# Fitting a minibinder to a fungal dienelactone hydrolase

The binder covers a patch of a dienelactone hydrolase from the Agaricales where a helix with exposed nonpolar side chains sits among loops carrying aromatic and charged residues. It is a 73-residue helical minibinder that meets this surface mainly with its second and third helices.

Target sequence: MSSNTGFCADCVKGVRHEGTPTGKWETIGGVQSYVATPEGDYPKDKVILYLADVFGPQLPNAQTVIPDYLNGDPIPADGLNPGSTFDLMKWLASHGKEQTRPPLDKVINALKEQGVKTFGAVGYCFGGRYVFDLAFENIISVAVANHPTFVQAPEDIEKYLTLSKAPLLINSCEFDERFPIEAQAITDSILGDGKFAPGYKRTYWEGCTHGFAVRGDLSNPKVKAGKEGAFDAAVKWFKEKL

Starting binder: GLLEKAIRDYQEFLREVEDPDIREKIRYMIRIKRQFMEYMEENGAEDDNVQTAMFLLLDIAYDELEELRREAQ

Backbone model:
């Protein structure tokens, strides 16, 4: 296997998601966005913000919108190699919150102007952080975070309990340095057992590593179960809560 | 803290690897993280923009470490 696919690094490296895309590219609020539409009937006043790849799977719950929050400036494929002329330090200095959040805000505001009244969000890796931020600000009504990066337990979890009204699903796994077992347990202790009234659920996928919800070796049955299970859990969560 | 831990994880892996191309990439990634720590000191470690960029680097670093482990097998 020669492809490098399916992780948060893919979101910053310009690696295309494999498969046949079913959506269309649109400019929303001046931001290039990928829009996937359910087959059949769906609510026209609801959108799921999909915070991960350049394009993602079609969800049956509502239209999904993937904004380009890297402003068309991904890391080149060979940009992390020692001989590369790509300046990673300069790139990092120019992709802080002041650069990556405004495109997302532009898309959200434009969708509101088009009549969208209710937002859900599903995030992967670093995109999981934006799900938390949007929930803190009460911009989204339903939240799904897959193997999130930049979510600090207990601090961000306590903040979620206090500020958010969005039911939260976390899809998590056994081997994840960025959301490890200890953070998972702390999250359960703060939000679980009815302590977070809007609703909280965490799945756990044995044998999976960080990134499992978007890519992995599907010939491994545990990896396949984790990827499909995270998708199914998200669809169910949005069906129940959005 | 978190960048220092990422550097230690890379250093542990460096001790296990003999392939010179992989070793060079490990050392390069360690140097980048140290340069970013200096950047944080110069621009304020508590700044929201600096924190966001730090977590992007951590995400890049751990994805790359995982890939390098696969390549070394």
């Amino acid at each position: 296997m020669s492809s490098n696919t399916g992780f948060c690094a893919d979101c910053v490296k310009g690696v295309r998601h494999e498969g046949t895309p079913t959506g269309k590219w649109e400019t929303i609020g001046g931001v290039q966005s990928y829009v996937a539409t359910p087959e059949g009937d769906y609510p026209k006043d609801k959108v799921i913000l999909y915070l991960a790849d350049v394009f993602g799977p079609q969800l049956p719950n509502a239209q999904t919108v993937i904004p380009d929050y890297l402003n068309g400036d991904p890391i080149p494929a060979d940009g992390l190699n020692p001989g590369s002329t790509f300046d990673l330090m300069k790139w990092l200095a120019s992709h802080g919150k002041e650069q990556t959040r405004p495109p997302l805000d532009k898309v959200i505001n434009a969708l509101k102007e088009q009549g969208v009244k209710t937002f859900g969000a599903v995030g992967y890796c670093f995109g999981g952080r934006y799900v938390f931020d949007l929930a803190f600000e009460n911009i989204i009504s339903v939240a799904v975070a897959n193997h999130p990066t930049f979510v600090q337990a207990p601090e961000d979890i306590e903040k979620y309990l206090t500020l958010s009204k969005a039911p939260l699903l976390i899809n998590s796994c056994e081997f994840d340095e960025r959301f490890p077992i200890e953070a998972q347990a702390i999250t359960d202790s703060i939000l679980g057992d009815g302590k977070f009234a809007p609703g909280y659920k965490r799945t756990y996928w044995e044998g999976c590593t960080h990134g499992f919800a978007v890519r992995g070796d599907l010939s491994n049955p545990k990896v396949k179960a984790g990827k499909e299970g995270a998708f199914d859990a998200a669809v169910k969560w949005f069906k129940e809560k959005l | 803290g978190l960048l220092e831990k990422a550097i230690r994880d890379y250093q542990e892996f460096l001790r296990e690897v003999e392939d010179p191309d992989i070793r060079e990439k490990i050392r390069y990634m360690i140097r980048i993280k140290r340069q970013f720590m200096e950047y944080m000191e110069e621009n304020g470690a508590e700044d929201d923009n600096v924190q966001t960029a730090m977590f992007l680097l951590l995400d890049i670093a751990y994805d790359e470490l995982e890939e390098l482990r696969r390549e070394a097998q």

The structures and binding effects described here are model predictions, not experimental findings. Each step changes the parent, meaning the best design so far, and is compared with it. Every changed residue belongs to the binder.

## The polar edges

What do Asn49→Thr, Thr52→Asp and Tyr62→Asp do together in helix 3? They are predicted to weaken binding sharply, and the parent stays. Before the changes, Asn49 hydrogen-bonds to the backbone of the target's Lys97 and Glu98, Thr52 rests against its Gly96, Lys97 and Phe126, and Tyr62 lies on its Glu177 and Arg178. The variant cannot be placed reliably on the target. Lost hydrogen bonds or badly sited negative charges could be responsible, but no single change can be blamed.

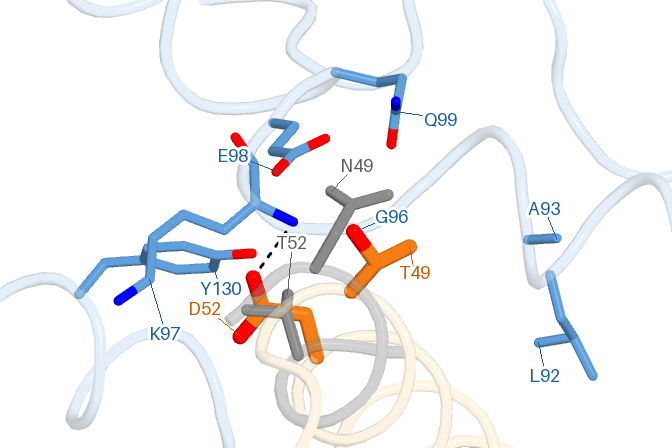
Asn49→Thr and Thr52→Asp near the target's Gly96, Lys97 and Glu98, with old side chains gray, new ones orange and target residues blue. Dashes in these pictures mark polar contacts in a single prediction; the description keeps to bonds found in a majority of the models.

How does Glu64→Arg, further along helix 3, fare? It is expected to help, and this design becomes the parent. Glutamate forms a salt bridge with the target's Lys13, whereas arginine packs against its Leu80 and hydrogen-bonds to its Asn81. A long side chain with a polar tip seems to suit this loop, enough to offset the additional loss of salt bridges from the binder's Asp48 and Asp63.

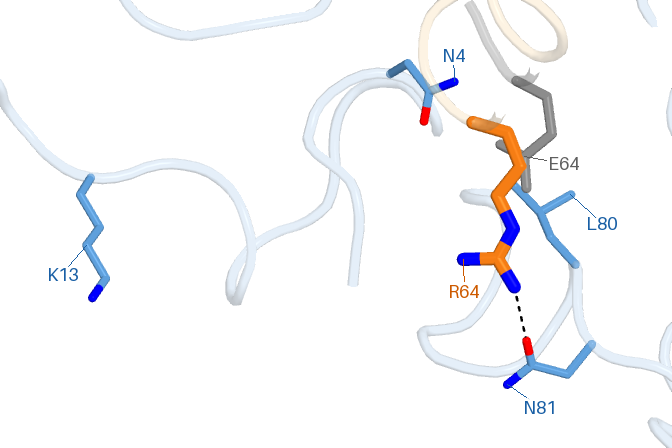
Glu64→Arg with the target's Lys13, Leu80 and Asn81.

What about Leu2→Ile and Lys5→Glu in helix 1? The predicted effect is neutral, so neither is kept. The old residues only graze the target's Glu177 and the new ones make no lasting contact, suggesting that little is at stake here.

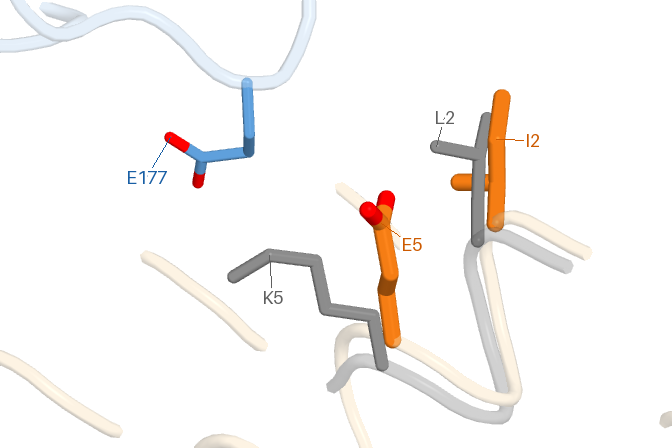
Leu2→Ile and Lys5→Glu with the target's Glu177.

## The nonpolar faces of helices 2 and 3

What follows from Phe55→Leu in helix 3? Predicted binding stays about level, and the parent keeps phenylalanine. The ring packs against the target's Phe126, Thr149 and Phe150, while leucine touches its Phe126 and Arg129. The binder's Leu2 and Leu58 pick up contact with Phe150, which may compensate for the smaller side chain.

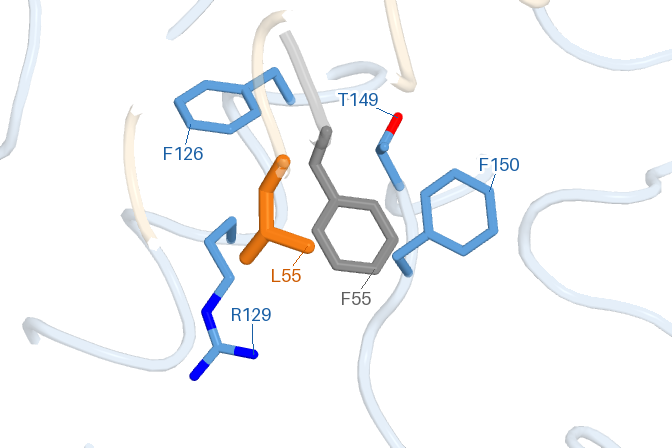
Phe55→Leu among the target's Phe126, Arg129, Thr149 and Phe150.

How do Phe36→Ile, Leu56→Val and Leu57→Ile work as a set? Their predicted effect is strongly negative, and they are dropped. In the parent, Phe36 covers the target's Met89 and Leu92, Leu57 also meets Leu92, and Leu56 sits against the target's His95 and Phe126. No dependable bound arrangement emerges for the variant. All three replacements branch close to the backbone, which suits helices less well and may spoil the fit, though their separate effects are unknown.

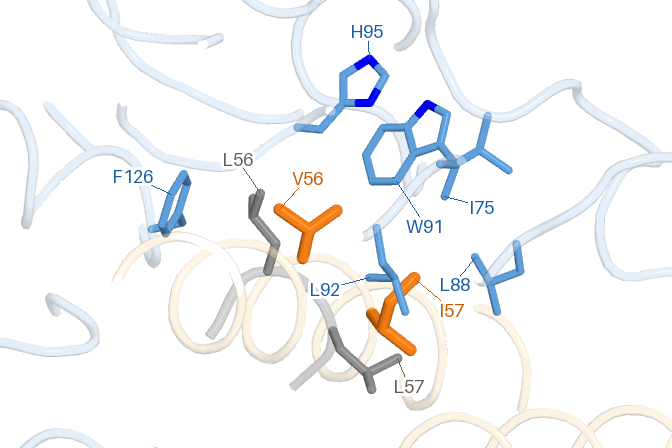
Leu56→Val and Leu57→Ile near the target's Leu92, His95 and Phe126.

Does Tyr28→Phe in helix 2 make a difference? It is expected neither to help nor to hurt, and tyrosine stays. Both rings lie on the target's Leu80, Asn81 and Pro82, so the hydroxyl appears dispensable.

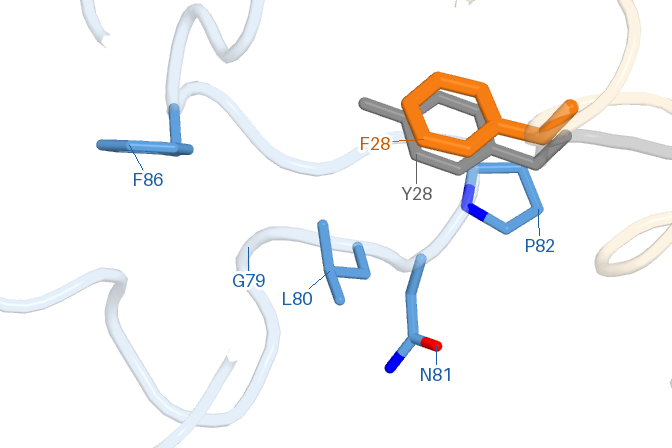
Tyr28→Phe beside the target's Leu80, Asn81 and Pro82.

## Helix 3 and its neighbors

What happens with Ile26→Val in helix 2 and Asp59→Glu in helix 3? The pair is predicted to boost binding and is carried forward. Position 26 has no stable target contact either way. Glu59 retains aspartate's salt bridge with the target's Arg178 and its hydrogen bonds to Thr149 and the Phe126 backbone, and now also packs against Phe126. The extra reach is a plausible explanation, but the valine's contribution cannot be separated out.

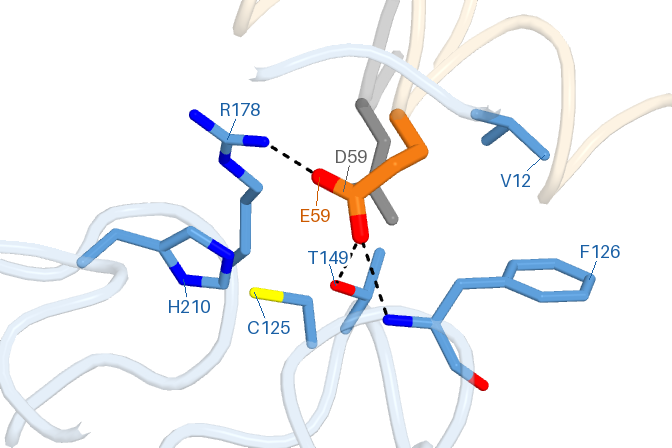
Asp59→Glu with the target's Phe126, Thr149 and Arg178.

And Leu57→Phe? This is expected to hurt, so leucine remains. Both side chains pack against the target's Leu92, and the contacts do not explain the decline. The ring may simply fit the space less comfortably.

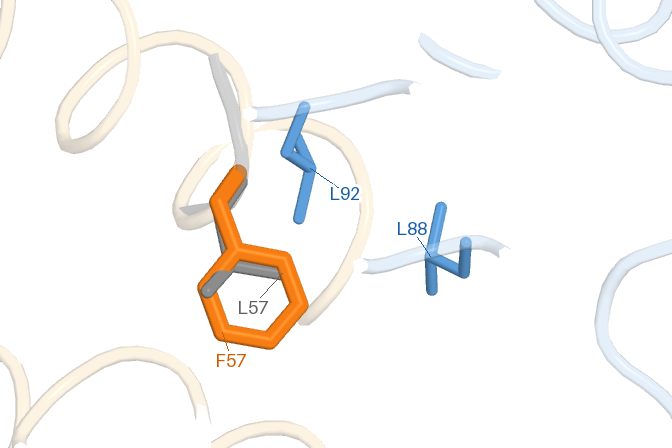
Leu57→Phe near the target's Leu88 and Leu92.

What is the effect of Ala53→Gly? It is predicted to diminish binding and is set aside. Alanine brushes the target's Leu92 and Gly96, glycine only Leu92, and the neighboring binder residue Thr52 loses contact with the target's Lys97. Glycine probably leaves space unfilled and makes the helix more flexible.

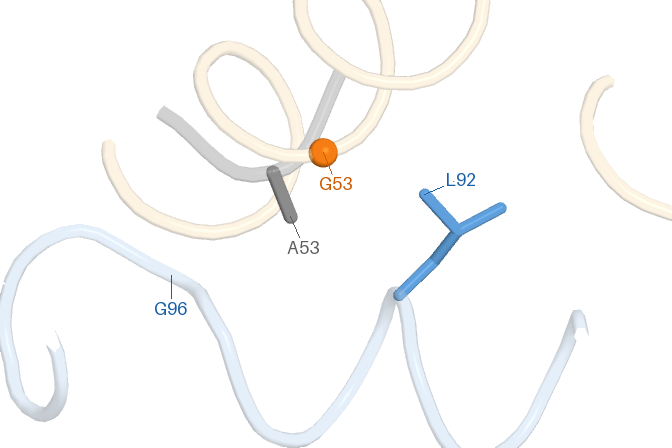
Ala53→Gly opposite the target's Leu92 and Gly96.

Where does Thr52→Phe lead? The predicted effect is negligible, and threonine is retained. Phenylalanine keeps the contacts with the target's Gly96 and Lys97 and reaches its Phe126 and Phe150. However, the binder shifts, and its Ile32 and Tyr39 lose contact with the target's Met89 and Ala93, respectively. The gains and losses seem to cancel.

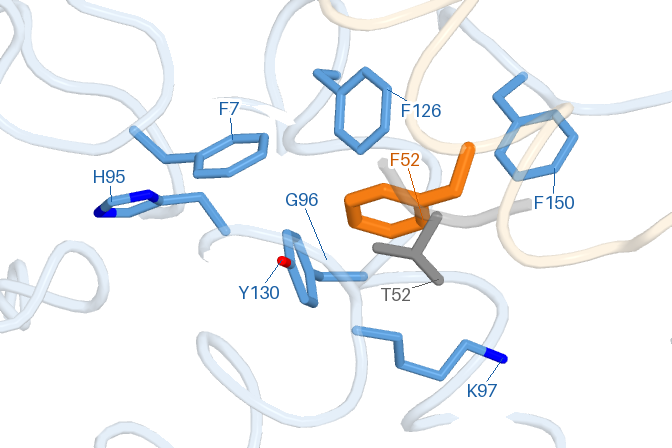
Thr52→Phe among the target's Gly96, Lys97, Phe126 and Phe150.

Does Glu67→Asp, toward the end of helix 3, alter anything? Binding is predicted to be much the same, and the parent is unchanged. Glutamate has no regular partner on the target and aspartate merely skims its Asn4, as might be expected at the fringe of an interface.

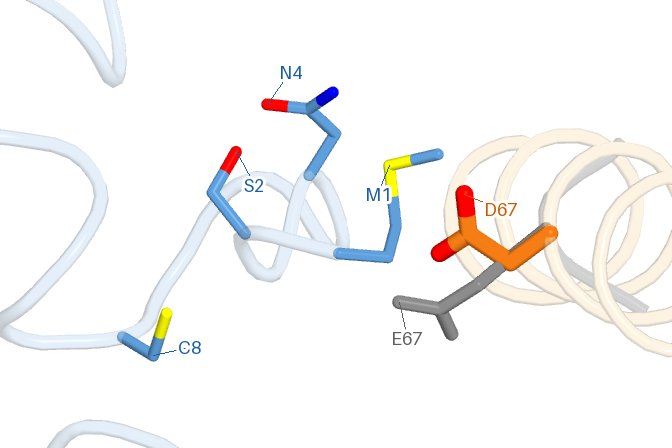
Glu67→Asp near the target's Asn4.

What does Ala53→Gln do? It is predicted to strengthen binding and joins the parent. Where alanine makes only glancing contact, glutamine packs against the target's Leu92, Ala93 and Gly96 and hydrogen-bonds to the backbone of Leu92 and Ala93. Together with the glycine result, this suggests a space worth filling, particularly with an amide that can reach exposed backbone.

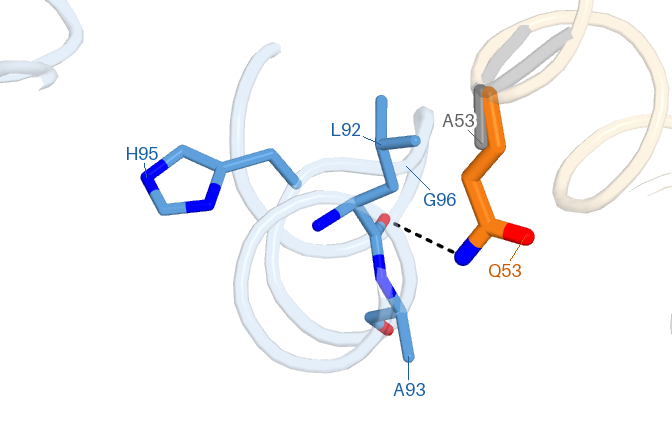
Ala53→Gln with the target's Leu92, Ala93 and Gly96.

## Around the target's Phe126 and the Pro82 loop

How does the combination of Glu18→Arg, Glu24→Ala and Phe55→Leu do? The predicted effect is positive, and all three are kept. Position 18, in a binder loop, has no consistent target contact before or after. Ala24 touches the target's Pro82 more lightly than glutamate does. Leu55 trades contacts with the target's Phe150 and Gln152 for its Phe126, while staying against its Arg129. Since Phe55→Leu alone is neutral in an earlier parent, removing the two negative charges may matter, but the contacts give no clear explanation.

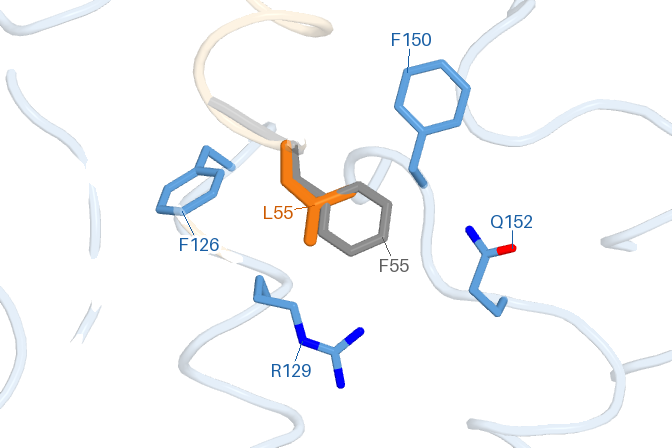
Phe55→Leu with the target's Phe126, Arg129, Phe150 and Gln152.

What comes of Leu56→Phe? The change is predicted to weaken binding and is not adopted. Leucine nestles among the target's Phe7, His95 and Phe126, and phenylalanine additionally reaches its Trp91 and Thr100. Meanwhile the binder's Tyr62 loses contact with the target's Phe150. Touching more residues need not mean fitting better, and the ring may be the wrong shape for this pocket.

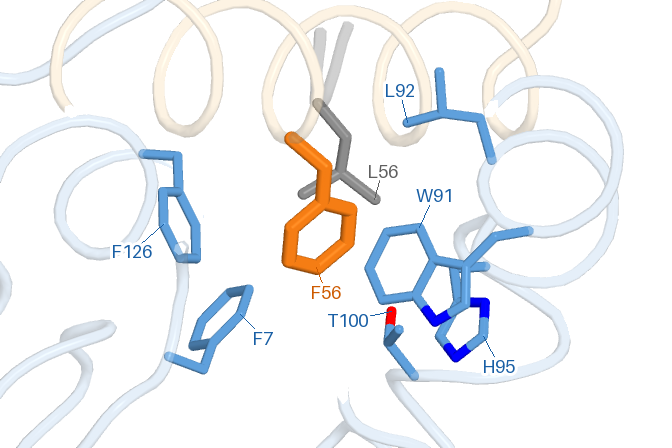
Leu56→Phe among the target's Phe7, Trp91, His95, Thr100 and Phe126.

What about Tyr28→Gln with Leu56→Ile? Together they are expected to hurt considerably, and the parent stands. Gln28 keeps contact with the target's Pro82 but loses its Leu80 and Asn81. Ile56 still touches the target's Phe7 and Phe126 but exchanges its His95 for Trp91 and Leu92. The binder's Ile60 also comes away from Leu80. Losing the flat ring, reshaping the side chain in the pocket, or both could account for the drop.

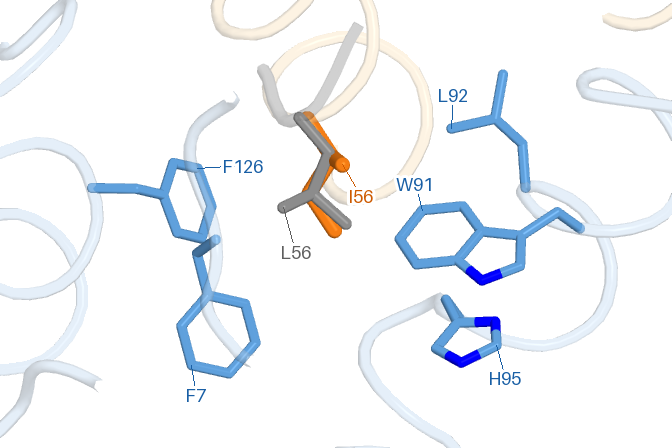
Leu56→Ile among the target's Phe7, Trp91, Leu92, His95 and Phe126.

How do Ala24→Glu and Arg64→Lys turn out? Their predicted effect is negative, so both are discarded. Glu24 restores packing on the target's Pro82, and Lys64, like arginine, touches its Leu80 and hydrogen-bonds to its Asn81. The binder's Leu55 loses contact with the target's Arg129, but otherwise the contacts offer little explanation. Either the returning negative charge or the loss of arginine's broad tip could be at work.

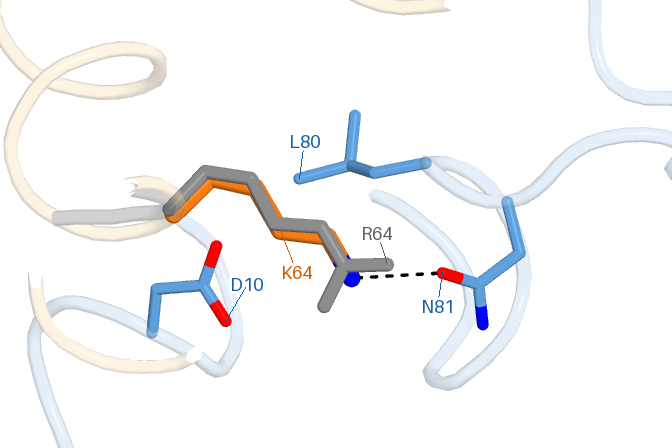
Arg64→Lys beside the target's Leu80 and Asn81.

## The whole interface

The best design overall carries Glu18→Arg, Glu24→Ala, Ile26→Val, Ala53→Gln, Phe55→Leu, Asp59→Glu and Glu64→Arg. It is predicted to bind far better than the starting design, and its interface is modelled with confidence.

Final binder: GLLEKAIRDYQEFLREVRDPDIRAKVRYMIRIKRQFMEYMEENGAEDDNVQTQMLLLLEIAYDRLEELRREAQ

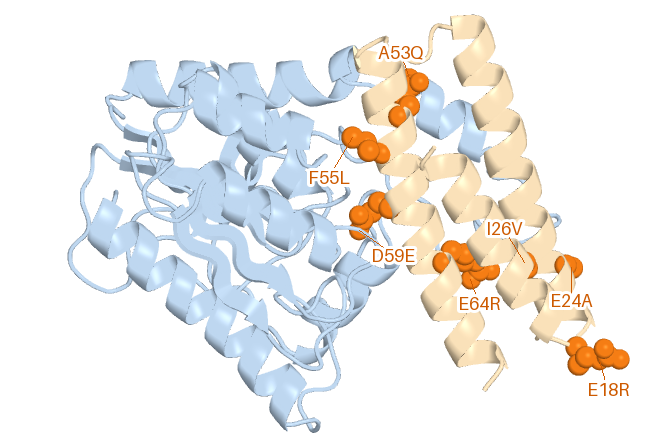
The final complex, with the target pale blue, the binder pale orange and side chains that differ from the start as orange spheres.

The predictions favor a nonpolar center, with binder Leu56 in the pocket formed by the target's Phe7, His95 and Phe126, and binder Phe36 and Leu57 against the target's Leu92. Binder position 28 accepts either tyrosine or phenylalanine over the target's Pro82 loop, and position 55 accepts leucine or phenylalanine.

Around that center, they favor polar side chains with reach. Binder Gln53, bonding to the backbone of the target's Leu92 and Ala93, and Arg64, meeting its Leu80 and Asn81, each have support from a single change. Glu59, facing the target's Thr149, His210 and Arg178, is favored as part of a pair. Binder Asn49 provides further hydrogen bonds to the target's backbone and is prudent to retain.

The predictions argue against glycine at binder position 53 and phenylalanine at 56 or 57. Valine or isoleucine at 56 and 57, glutamine at 28 and aspartate at 52 or 62 also deserve caution, although the evidence against them comes only from combined changes.